The target is the type II secretion system protein GspE N-terminal domain-containing protein from Hydrogenobacter.

Target sequence: MKDADIIKELIRRNKIRKEDVETFLREKNKDESILLFLVRKGIMSEDEALEFSQDLLMSQEDVKTKDILIDEGVLLEDRYLLYRVKDSTYAVPYSHIRTLELKGKTVVIYTGGIERITIPLKDEETARSLFDQILLNIERLYIR

Starting minibinder sequence: SISFDEAVDAVNVQLAFGGSRRRLEVALRVLERFERANEREGDPERVRVVRSLMRQVRRQLRQ

In silico complex, binder last:
């Protein structure tokens, strides 16, 4: 049932219709990737498959890591991040980030002014995860 | 979280259609997690598949 989980998620996201997929699955080779098959059949574009596969890989991030980021005051939205510290909340659009630095347990965001936004985190794994997620969101701005 | 089969499919898409360096680095990190998990579970066939994909991702990262 390896293909069923991917198909369910694609239907849930309205990327494909169940009727379309069931018609074409008879033509799929057993060893063929379902996403590559859907591109081959013209049901998905290459860009749609790249975006969906990236969302799948990012969803592998530990749910506990997302909760840790929220507890650290960080919320990642589609086009900006929110960082809450003490009495302030920063909204940093990904399009405004000029440089991103990973320094041990700390992520530093540079937006082009002399000030920088420093986000200390509980451990290096959390900091790396935040760093990676910001970069992917920046990449999304250019691939559309 | 995603299943092993979902991870394999996602990585194959990145390899086939030219995922960015950043995307390939994420893919490699995910594959490393699956390698460790399947080593613990004693699933040598899945470990072999993951290691094959890791080699392919590393090859593309060197370009």
């Amino acid at each position: 049932m390896k293909d069923a989980d991917i198909i369910k998620e694609l239907i849930r996201r309205n990327k494909i219709r169940k009727e379309d997929v069931e018609t074409f699955l008879r033509e799929k080779n057993k060893d063929e990737s379902i996403l590559l098959f859907l591109v081959r059949k013209g049901i998905m574009s290459e860009d749609e498959a790249l975006e969906f596969s990236q969302d799948l890989l990012m969803s592998q991030e530990d749910v506990k890591t997302k909760d840790i980021l929220i507890d650290e005051g960080v919320l990642l939205e589609d086009r900006y991040l929110l960082y809450r510290v003490k009495d302030s909340t920063y909204a940093v659009p990904y399009s405004h980030i000029r440089t991103l630095e990973l320094k041990g347990k700390t992520v530093v965001i540079y937006t082009g002014g002399i000030e920088r936004i420093t986000i200390p985190l509980k451990d290096e794994e959390t900091a790396r995860s935040l760093f990676d997620q910001i970069l992917l969101n920046i990449e999304r701005l250019y691939i559309r | 979280s995603i299943s092993f089969d979902e991870a394999v499919d996602a990585v194959n898409v990145q390899l086939a259609f030219g995922g960015s360096r950043r995307r390939l680095e994420v893919a490699l990190r995910v594959l490393e997690r699956f390698e460790r998990a399947n080593e613990r579970e004693g699933d040598p066939e899945r470990v072999r598949v993951v290691r094959s994909l890791m080699r392919q991702v590393r090859r593309q990262l060197r370009q």

Every structure and binding effect described here is a computed prediction, and none has been measured.

Should V13M be considered a gain-of-binding variant of the starting design?

Prediction: No, it is expected to lose a great deal of binding. Val13, on the binder's first helix, nestles among the target's Leu35, Leu36, Ala49, Leu50 and Ser53. With methionine there, the binder cannot be placed reliably on the target. This largely nonpolar pocket probably fits a compact side chain and has no room for a longer one. The starting design remains the incumbent, the best design so far.

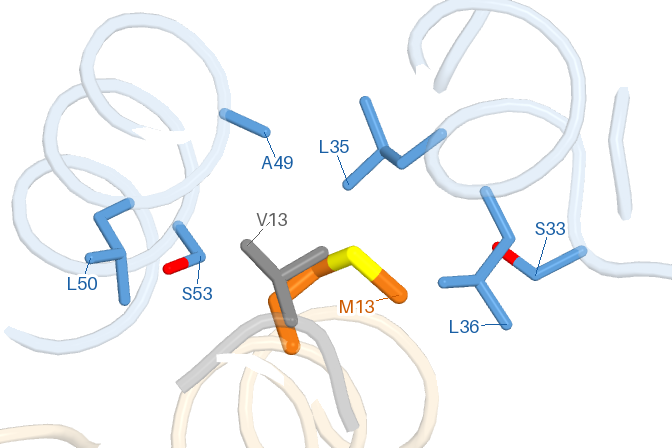
V13M among target Leu35, Leu36, Ala49, Leu50 and Ser53, with the old side chain gray, the new one orange and target residues blue. Only one of the repeated predictions is pictured each time, with dashes for its possible hydrogen bonds; the text counts only contacts that most of the models share.

Is the E6Q design worth pursuing for binding?

Prediction: Not for binding, which is modelled as about the same. The binder's Glu6, on the first helix, lies against target Asp5 and Ile6. Glutamine keeps only the Ile6 contact, and binder Asp9 loses its hydrogen bond to the backbone of target Ile34. The negative charge at position 6 appears dispensable. The swap is not kept.

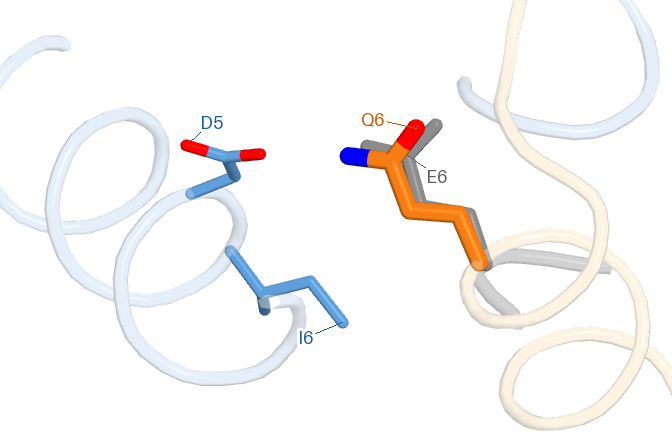
E6Q beside target Asp5 and Ile6.

Relative to the incumbent, would R33K be expected to raise or lower binding to the target?

Prediction: Neither; it would likely leave binding unchanged. Arg33, on the binder's second helix, only grazes target Gln60, Glu61 and Asp62, and lysine still brushes Gln60 and Glu61. Either flexible, positive side chain seems to serve at this acidic edge, and the incumbent stays.

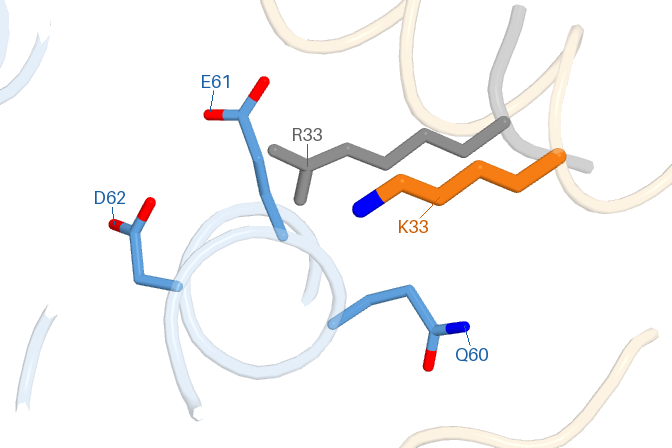
R33K near target Gln60, Glu61 and Asp62.

How does D5N look for binding?

Prediction: Unremarkable, with computed binding about level. The binder's Asp5, early in the first helix, rests against target Lys2, and asparagine does the same. Asparagine has nearly the shape of aspartate without the charge, which suggests that attraction to the lysine's charge contributes little. The incumbent keeps its aspartate.

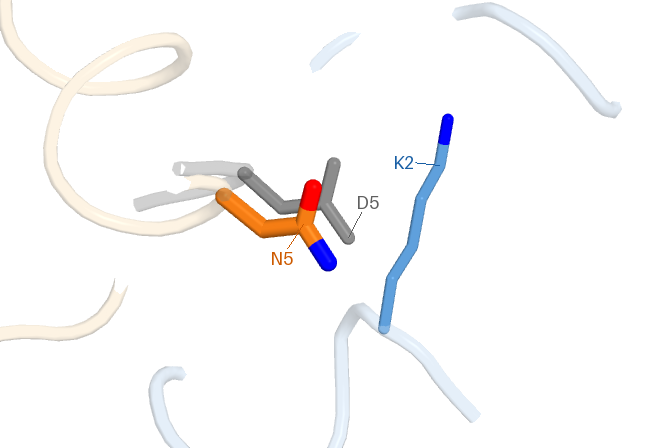
D5N next to target Lys2.

Is A27M bad news for binding?

Prediction: Yes, very bad news, with a large loss expected. Ala27, on the binder's second helix, scarcely reaches target Leu57. Methionine settles against that leucine, but binder Val30 loses its own contact with it. Elsewhere, binder Arg23 gains a hydrogen bond to target Gln54, while binder Val26 and Arg29 meet target Asp132 and Arg128, respectively. The extra bulk may displace a better fit that these additions cannot replace. The incumbent stands.

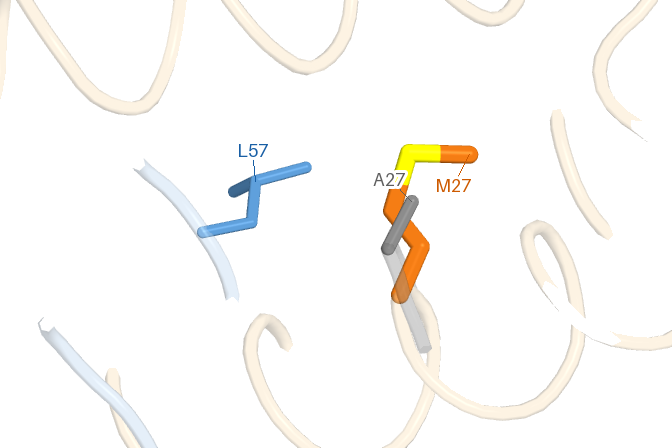
A27M beside target Leu57.

Assume R23Q is introduced. Is binding to the target predicted to drop?

Prediction: No, it is predicted to stay level. The binder's Arg23, on the second helix, leans on target Gln54 and Leu136. Glutamine gives up Leu136 but stays against Gln54 and forms a hydrogen bond with it. The new polar contact plausibly offsets the lost nonpolar one. The swap is not carried forward.

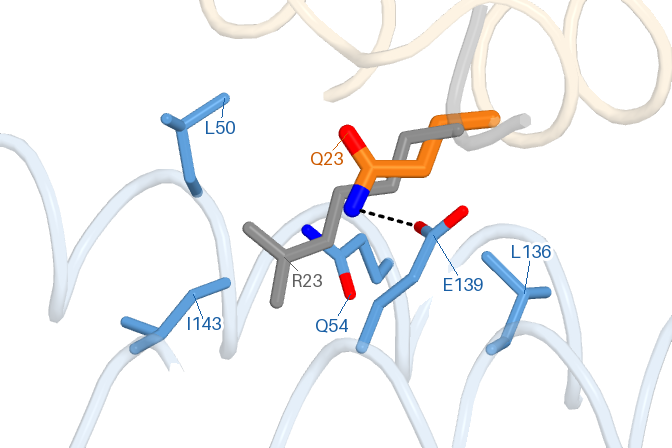
R23Q with target Gln54, Leu136, Glu139 and their neighbours.

Should G19L be considered a gain-of-binding variant?

Prediction: Yes, it is expected to gain binding. Gly19, in the loop between the binder's helices, lies just within reach of target Leu50, whereas leucine makes no lasting contact with the target. The gains appear elsewhere: binder Asp9 hydrogen-bonds to the backbone of target Leu35, and binder Arg23 forms a salt bridge with target Glu51. The benefit may be indirect, since replacing a flexible glycine can steady a loop and the helices it joins. This design becomes the incumbent.

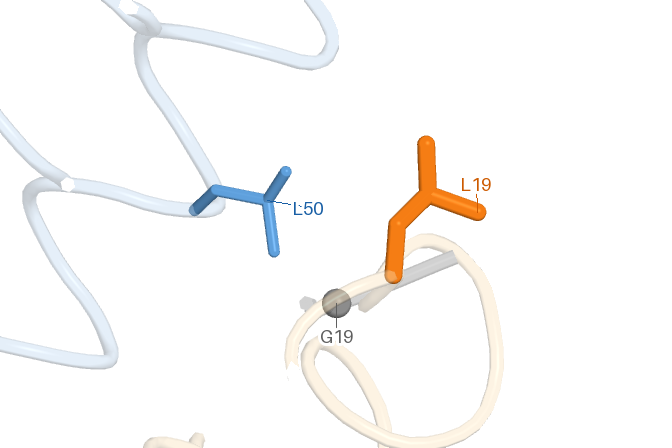
G19L shown with target Leu50.

Is the V30E design worth pursuing for binding?

Prediction: No, it is modelled to bind far worse. Val30, on the binder's second helix, sits against target Leu57 and Gln60, and glutamate retains only Leu57. Binder Ile2 also lets go of target Gln60, backbone hydrogen bond included, and binder Asp9 loses its bond to target Leu35. Holding a charged group against a leucine, partly away from water, is probably costly. The incumbent is unchanged.

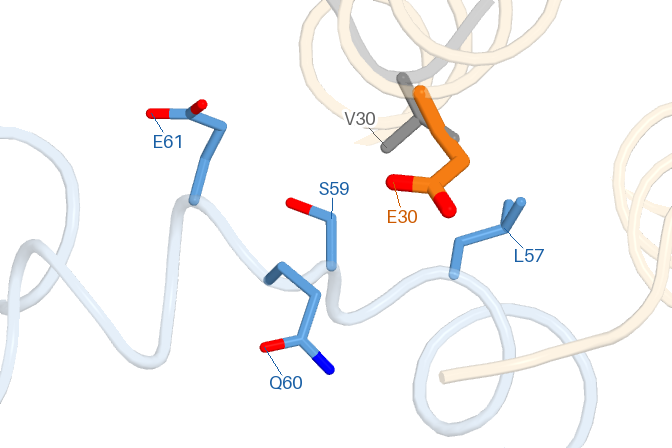
V30E among target Leu57, Ser59, Gln60 and Glu61.

Relative to the incumbent, would A16L be expected to raise or lower binding?

Prediction: Lower it, most likely, and by a lot. The binder's Ala16, on the first helix, touches target Leu36, as does leucine. However, binder Asp9 loses its contact with target Leu35 and its hydrogen bonds to the backbone of Ile34 and Leu35. The larger side chain may prop the helix away from the target. Alanine stays.

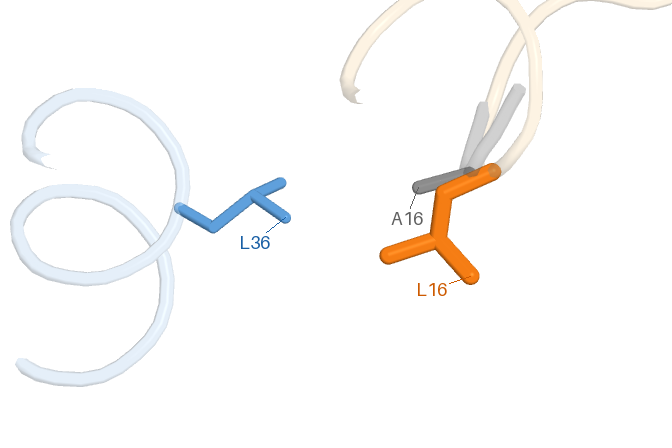
A16L next to target Leu36.

How does F17L look for binding?

Prediction: Promising, as computed binding improves. Phe17, near the end of the binder's first helix, lies against target Leu36, Val39, Glu46 and Leu50. Leucine keeps all but Val39, and its smaller, nonaromatic side chain may sit more comfortably between the target's leucines. The bonds from binder Asp9 to target Leu35 and from binder Arg23 to target Glu51 disappear, so contacts alone do not explain the gain. The new incumbent carries both G19L and F17L.

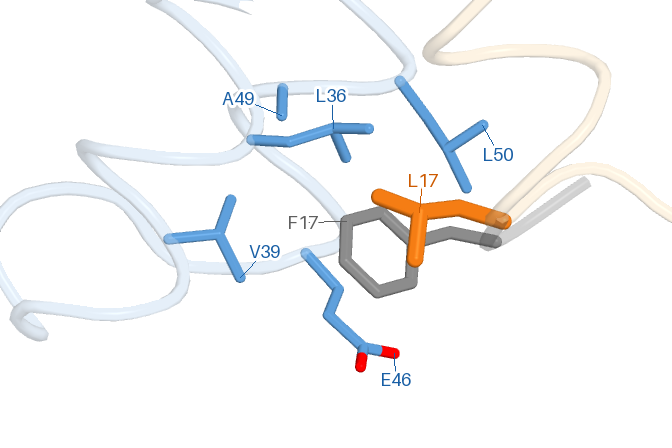
F17L among target Leu36, Val39, Glu46, Ala49 and Leu50.

Would A27L be bad news for binding?

Prediction: Yes, binding is expected to weaken. Like alanine, leucine at this second-helix position only skims target Leu57, but the binder shifts on the target. Binder Ile2 now meets target Asp5, and binder Glu6 reaches target Asp3 and bonds to the backbone of Ala4. In exchange, binder Ser3, Asp5 and Asp9 lose interactions with target Asp5, Lys2 and Ile6, respectively. As with methionine, added bulk here seems to disturb the seating. The incumbent holds.

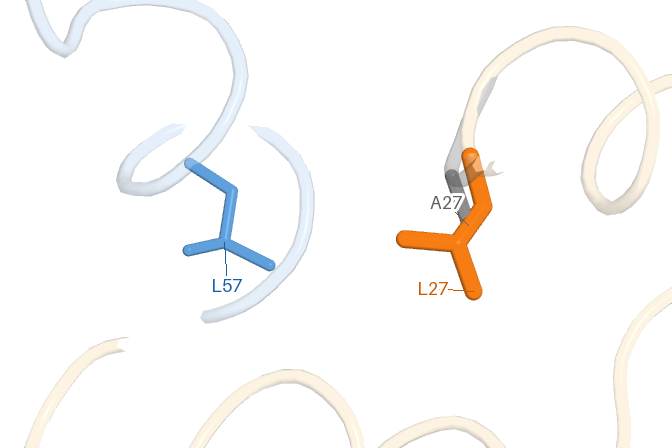
A27L near target Leu57, with the old binder overlaid on the new pose.

Assume I2A is introduced. Is binding to the target predicted to drop?

Prediction: Yes, it is predicted to drop sharply. Ile2, just ahead of the binder's first helix, rests on target Leu56 and Gln60, and its backbone hydrogen-bonds to Gln60. Alanine loses all of this and touches target Asp5 instead, while the binder's own Asp5 parts from target Lys2. A sizeable nonpolar side chain probably pins this end of the binder in place, and the incumbent keeps it.

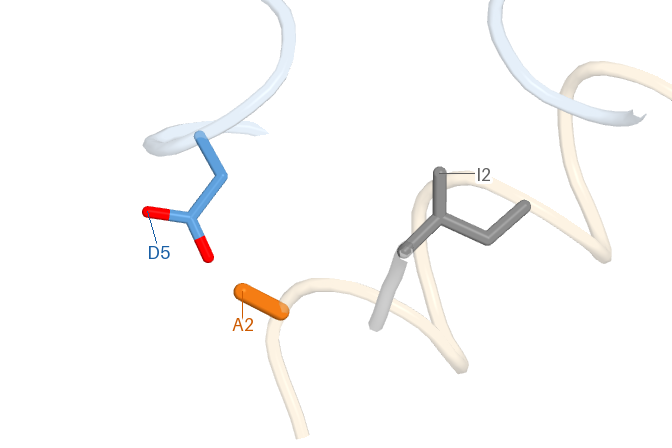
I2A near target Asp5, with the old binder overlaid on the new pose.

Should D9Q be considered a gain-of-binding variant?

Prediction: No, it is expected to lose binding heavily. The binder's Asp9, on the first helix, sits near the like charge of target Asp3, but it also contacts target Ile6, Ser33 and Leu35 and hydrogen-bonds to Ser33 and the backbone of Ile34. Glutamine replaces the repulsion with a hydrogen bond to Asp3 and keeps Ile6 and Ser33, yet loses Ile34 and Leu35. The short aspartate's fit against the target backbone apparently outweighs its awkward neighbour. The swap is dropped.

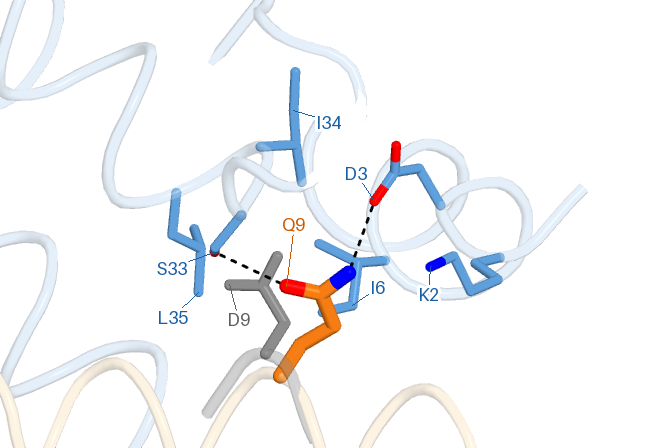
D9Q among target Asp3, Ile6, Ser33, Ile34 and Leu35.

Is the F34M design worth pursuing for binding?

Prediction: No, it is modelled to bind worse. Phe34, on the binder's second helix, presses against target Gln60. Methionine finds no stable partner, and binder Arg33 loses its hydrogen bond to the backbone of that glutamine. A flat, rigid ring likely supports the glutamine better than a flexible chain does. The incumbent keeps Phe34.

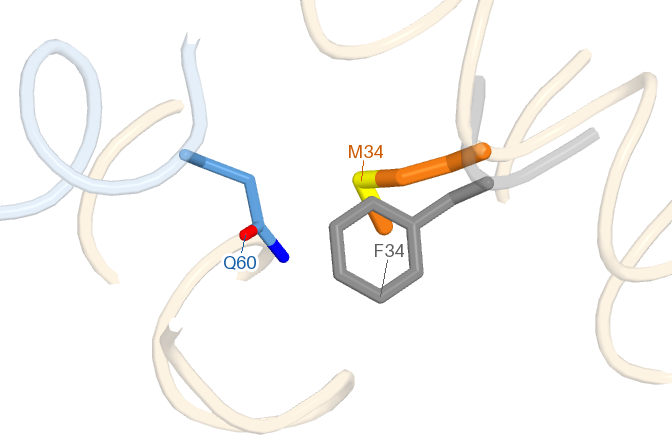
F34M shown with target Gln60.

Relative to the incumbent that now includes F17L, would V30E be expected to raise or lower binding?

Prediction: Lower it greatly, in all likelihood. The binder's Val30 still lies against target Leu57 and Gln60, and this time the glutamate design yields no dependable bound arrangement. A large loss in both backgrounds strengthens the inference that this spot is unsuited to a negative charge. Valine stays.

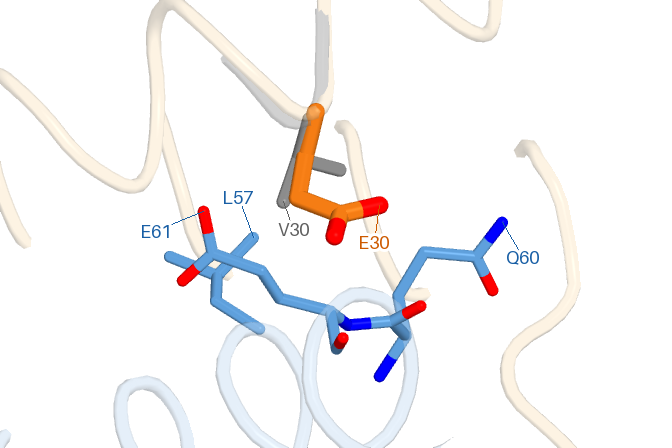
V30E near target Leu57, Gln60 and Glu61, with the variant overlaid on the earlier design's pose.

How does N12P look for binding?

Prediction: Very poor; computed binding deteriorates badly. The binder's Asn12 makes only glancing contact with target Ser33 and Leu36, yet with proline no convincing complex emerges. Proline lacks the backbone hydrogen that a helix relies on, so it probably distorts the first helix right beside binder Val13. The incumbent stands.

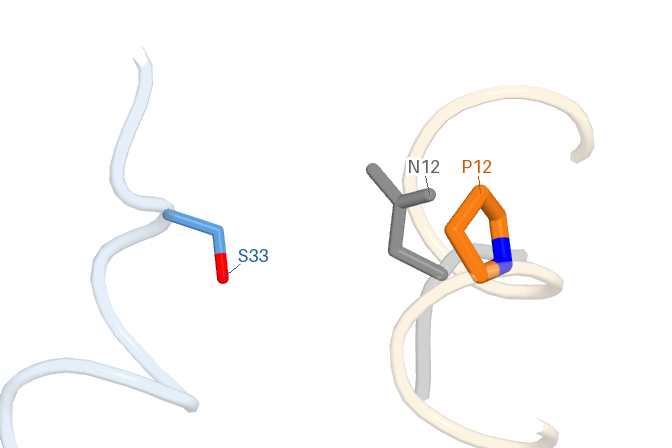
N12P near target Ser33.

Does E6Y spell bad news for binding?

Prediction: Yes, a severe loss is expected. The binder's Glu6 contacts target Asp5 and Ile6. Tyrosine keeps Ile6, leaves Asp5 and extends to target Glu9 and Leu56, while the distant hydrogen bond between binder Ser20 and target Glu139 breaks. Since uncharged glutamine is tolerated here, the bulky ring is a likelier cause than the missing charge. The swap is not kept.

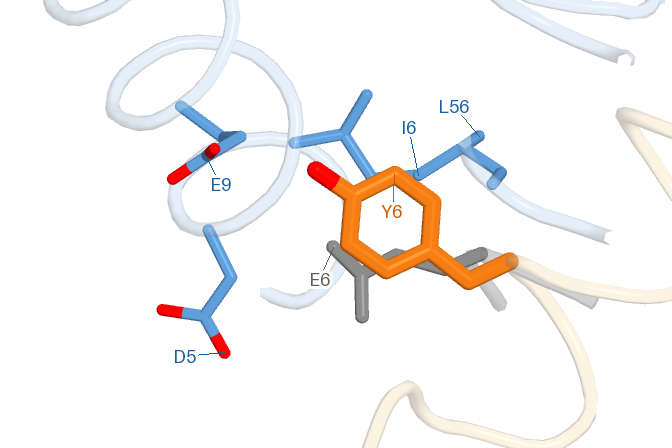
E6Y among target Asp5, Ile6, Glu9 and Leu56.

Assume A10V is introduced. Is binding to the target predicted to drop?

Prediction: Yes, it is predicted to fall a long way. Ala10, on the binder's first helix, tucks against target Ser53, Leu56 and Leu57, and valine touches the same residues. Binder Gln14, a turn along, picks up target Leu57 but loses its hydrogen bond to the backbone of target Leu50. The space seems too tight for a branched side chain, and valine also favors helices less than alanine does. The incumbent holds.

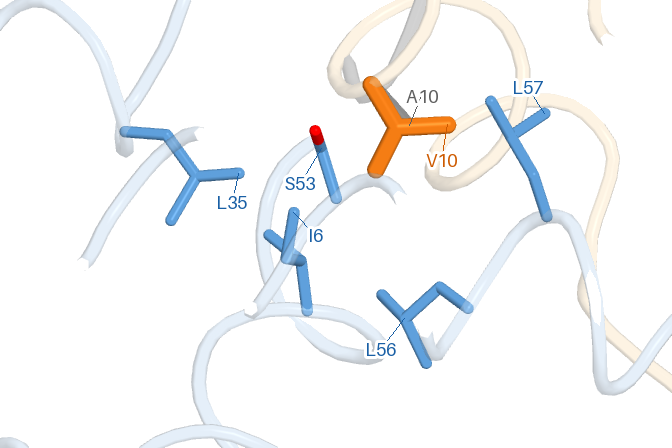
A10V among target Ile6, Leu35, Ser53, Leu56 and Leu57.

Should D5Q be considered a gain-of-binding variant?

Prediction: No, its expected binding is much weaker. The binder's Asp5 rests against target Lys2, whereas glutamine only brushes target Asp3. Hydrogen bonds from binder Ser3 to target Asp5 and from binder Asp9 to the backbone of target Ile34 also go. Asparagine is tolerated in the starting design, so the extra length probably matters more than the lost charge. The incumbent is retained.

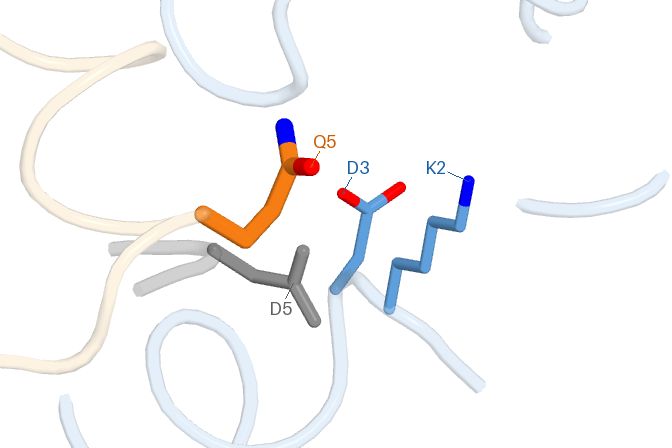
D5Q beside target Lys2 and Asp3.

The best design overall carries F17L and G19L. It is predicted to bind far better than the starting design, and its interface is modelled with confidence.

Final sequence: SISFDEAVDAVNVQLALGLSRRRLEVALRVLERFERANEREGDPERVRVVRSLMRQVRRQLRQ

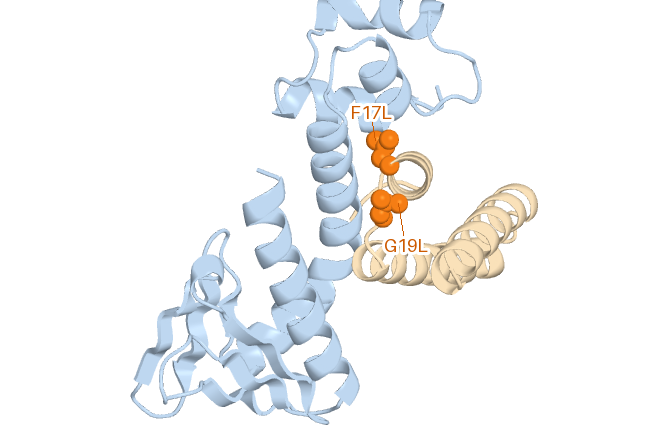
The whole final complex, with the target pale blue, the binder pale orange and the side chains that differ from the start as orange spheres.

What does this target want from a binder?

The predictions favor a first helix that lies close against the target's nonpolar surface around Leu35, Leu36, Leu50, Leu56 and Leu57. On the binder, that means a compact Val13, small alanines at 10 and 16, and leucine in preference to phenylalanine at 17. Polar anchors accompany them: the short binder Asp9 bonds to target Ser33 and the Ile34 backbone, and binder Gln14, itself never swapped, bonds to target Ser53 and the Leu50 backbone. In the binder's loop, leucine is favored over glycine at 19, apparently for indirect reasons.

Around target Gln60, the predictions favor nonpolar binder side chains, namely a sizeable Ile2, a compact Val30 and an aromatic Phe34, with a small alanine nearby at 27. The binder's polar margins are more forgiving, accepting D5N, E6Q, R23Q and R33K with little predicted change.

The predictions disfavor added bulk at binder positions 10, 13, 16 and 27, the longer glutamine at 5 or 9, tyrosine at 6, a negative charge at 30, proline within the first helix, and trimming Ile2 or giving up the ring of Phe34. New contacts alone are a poor guide, since several designs that gain them are still predicted to bind worse.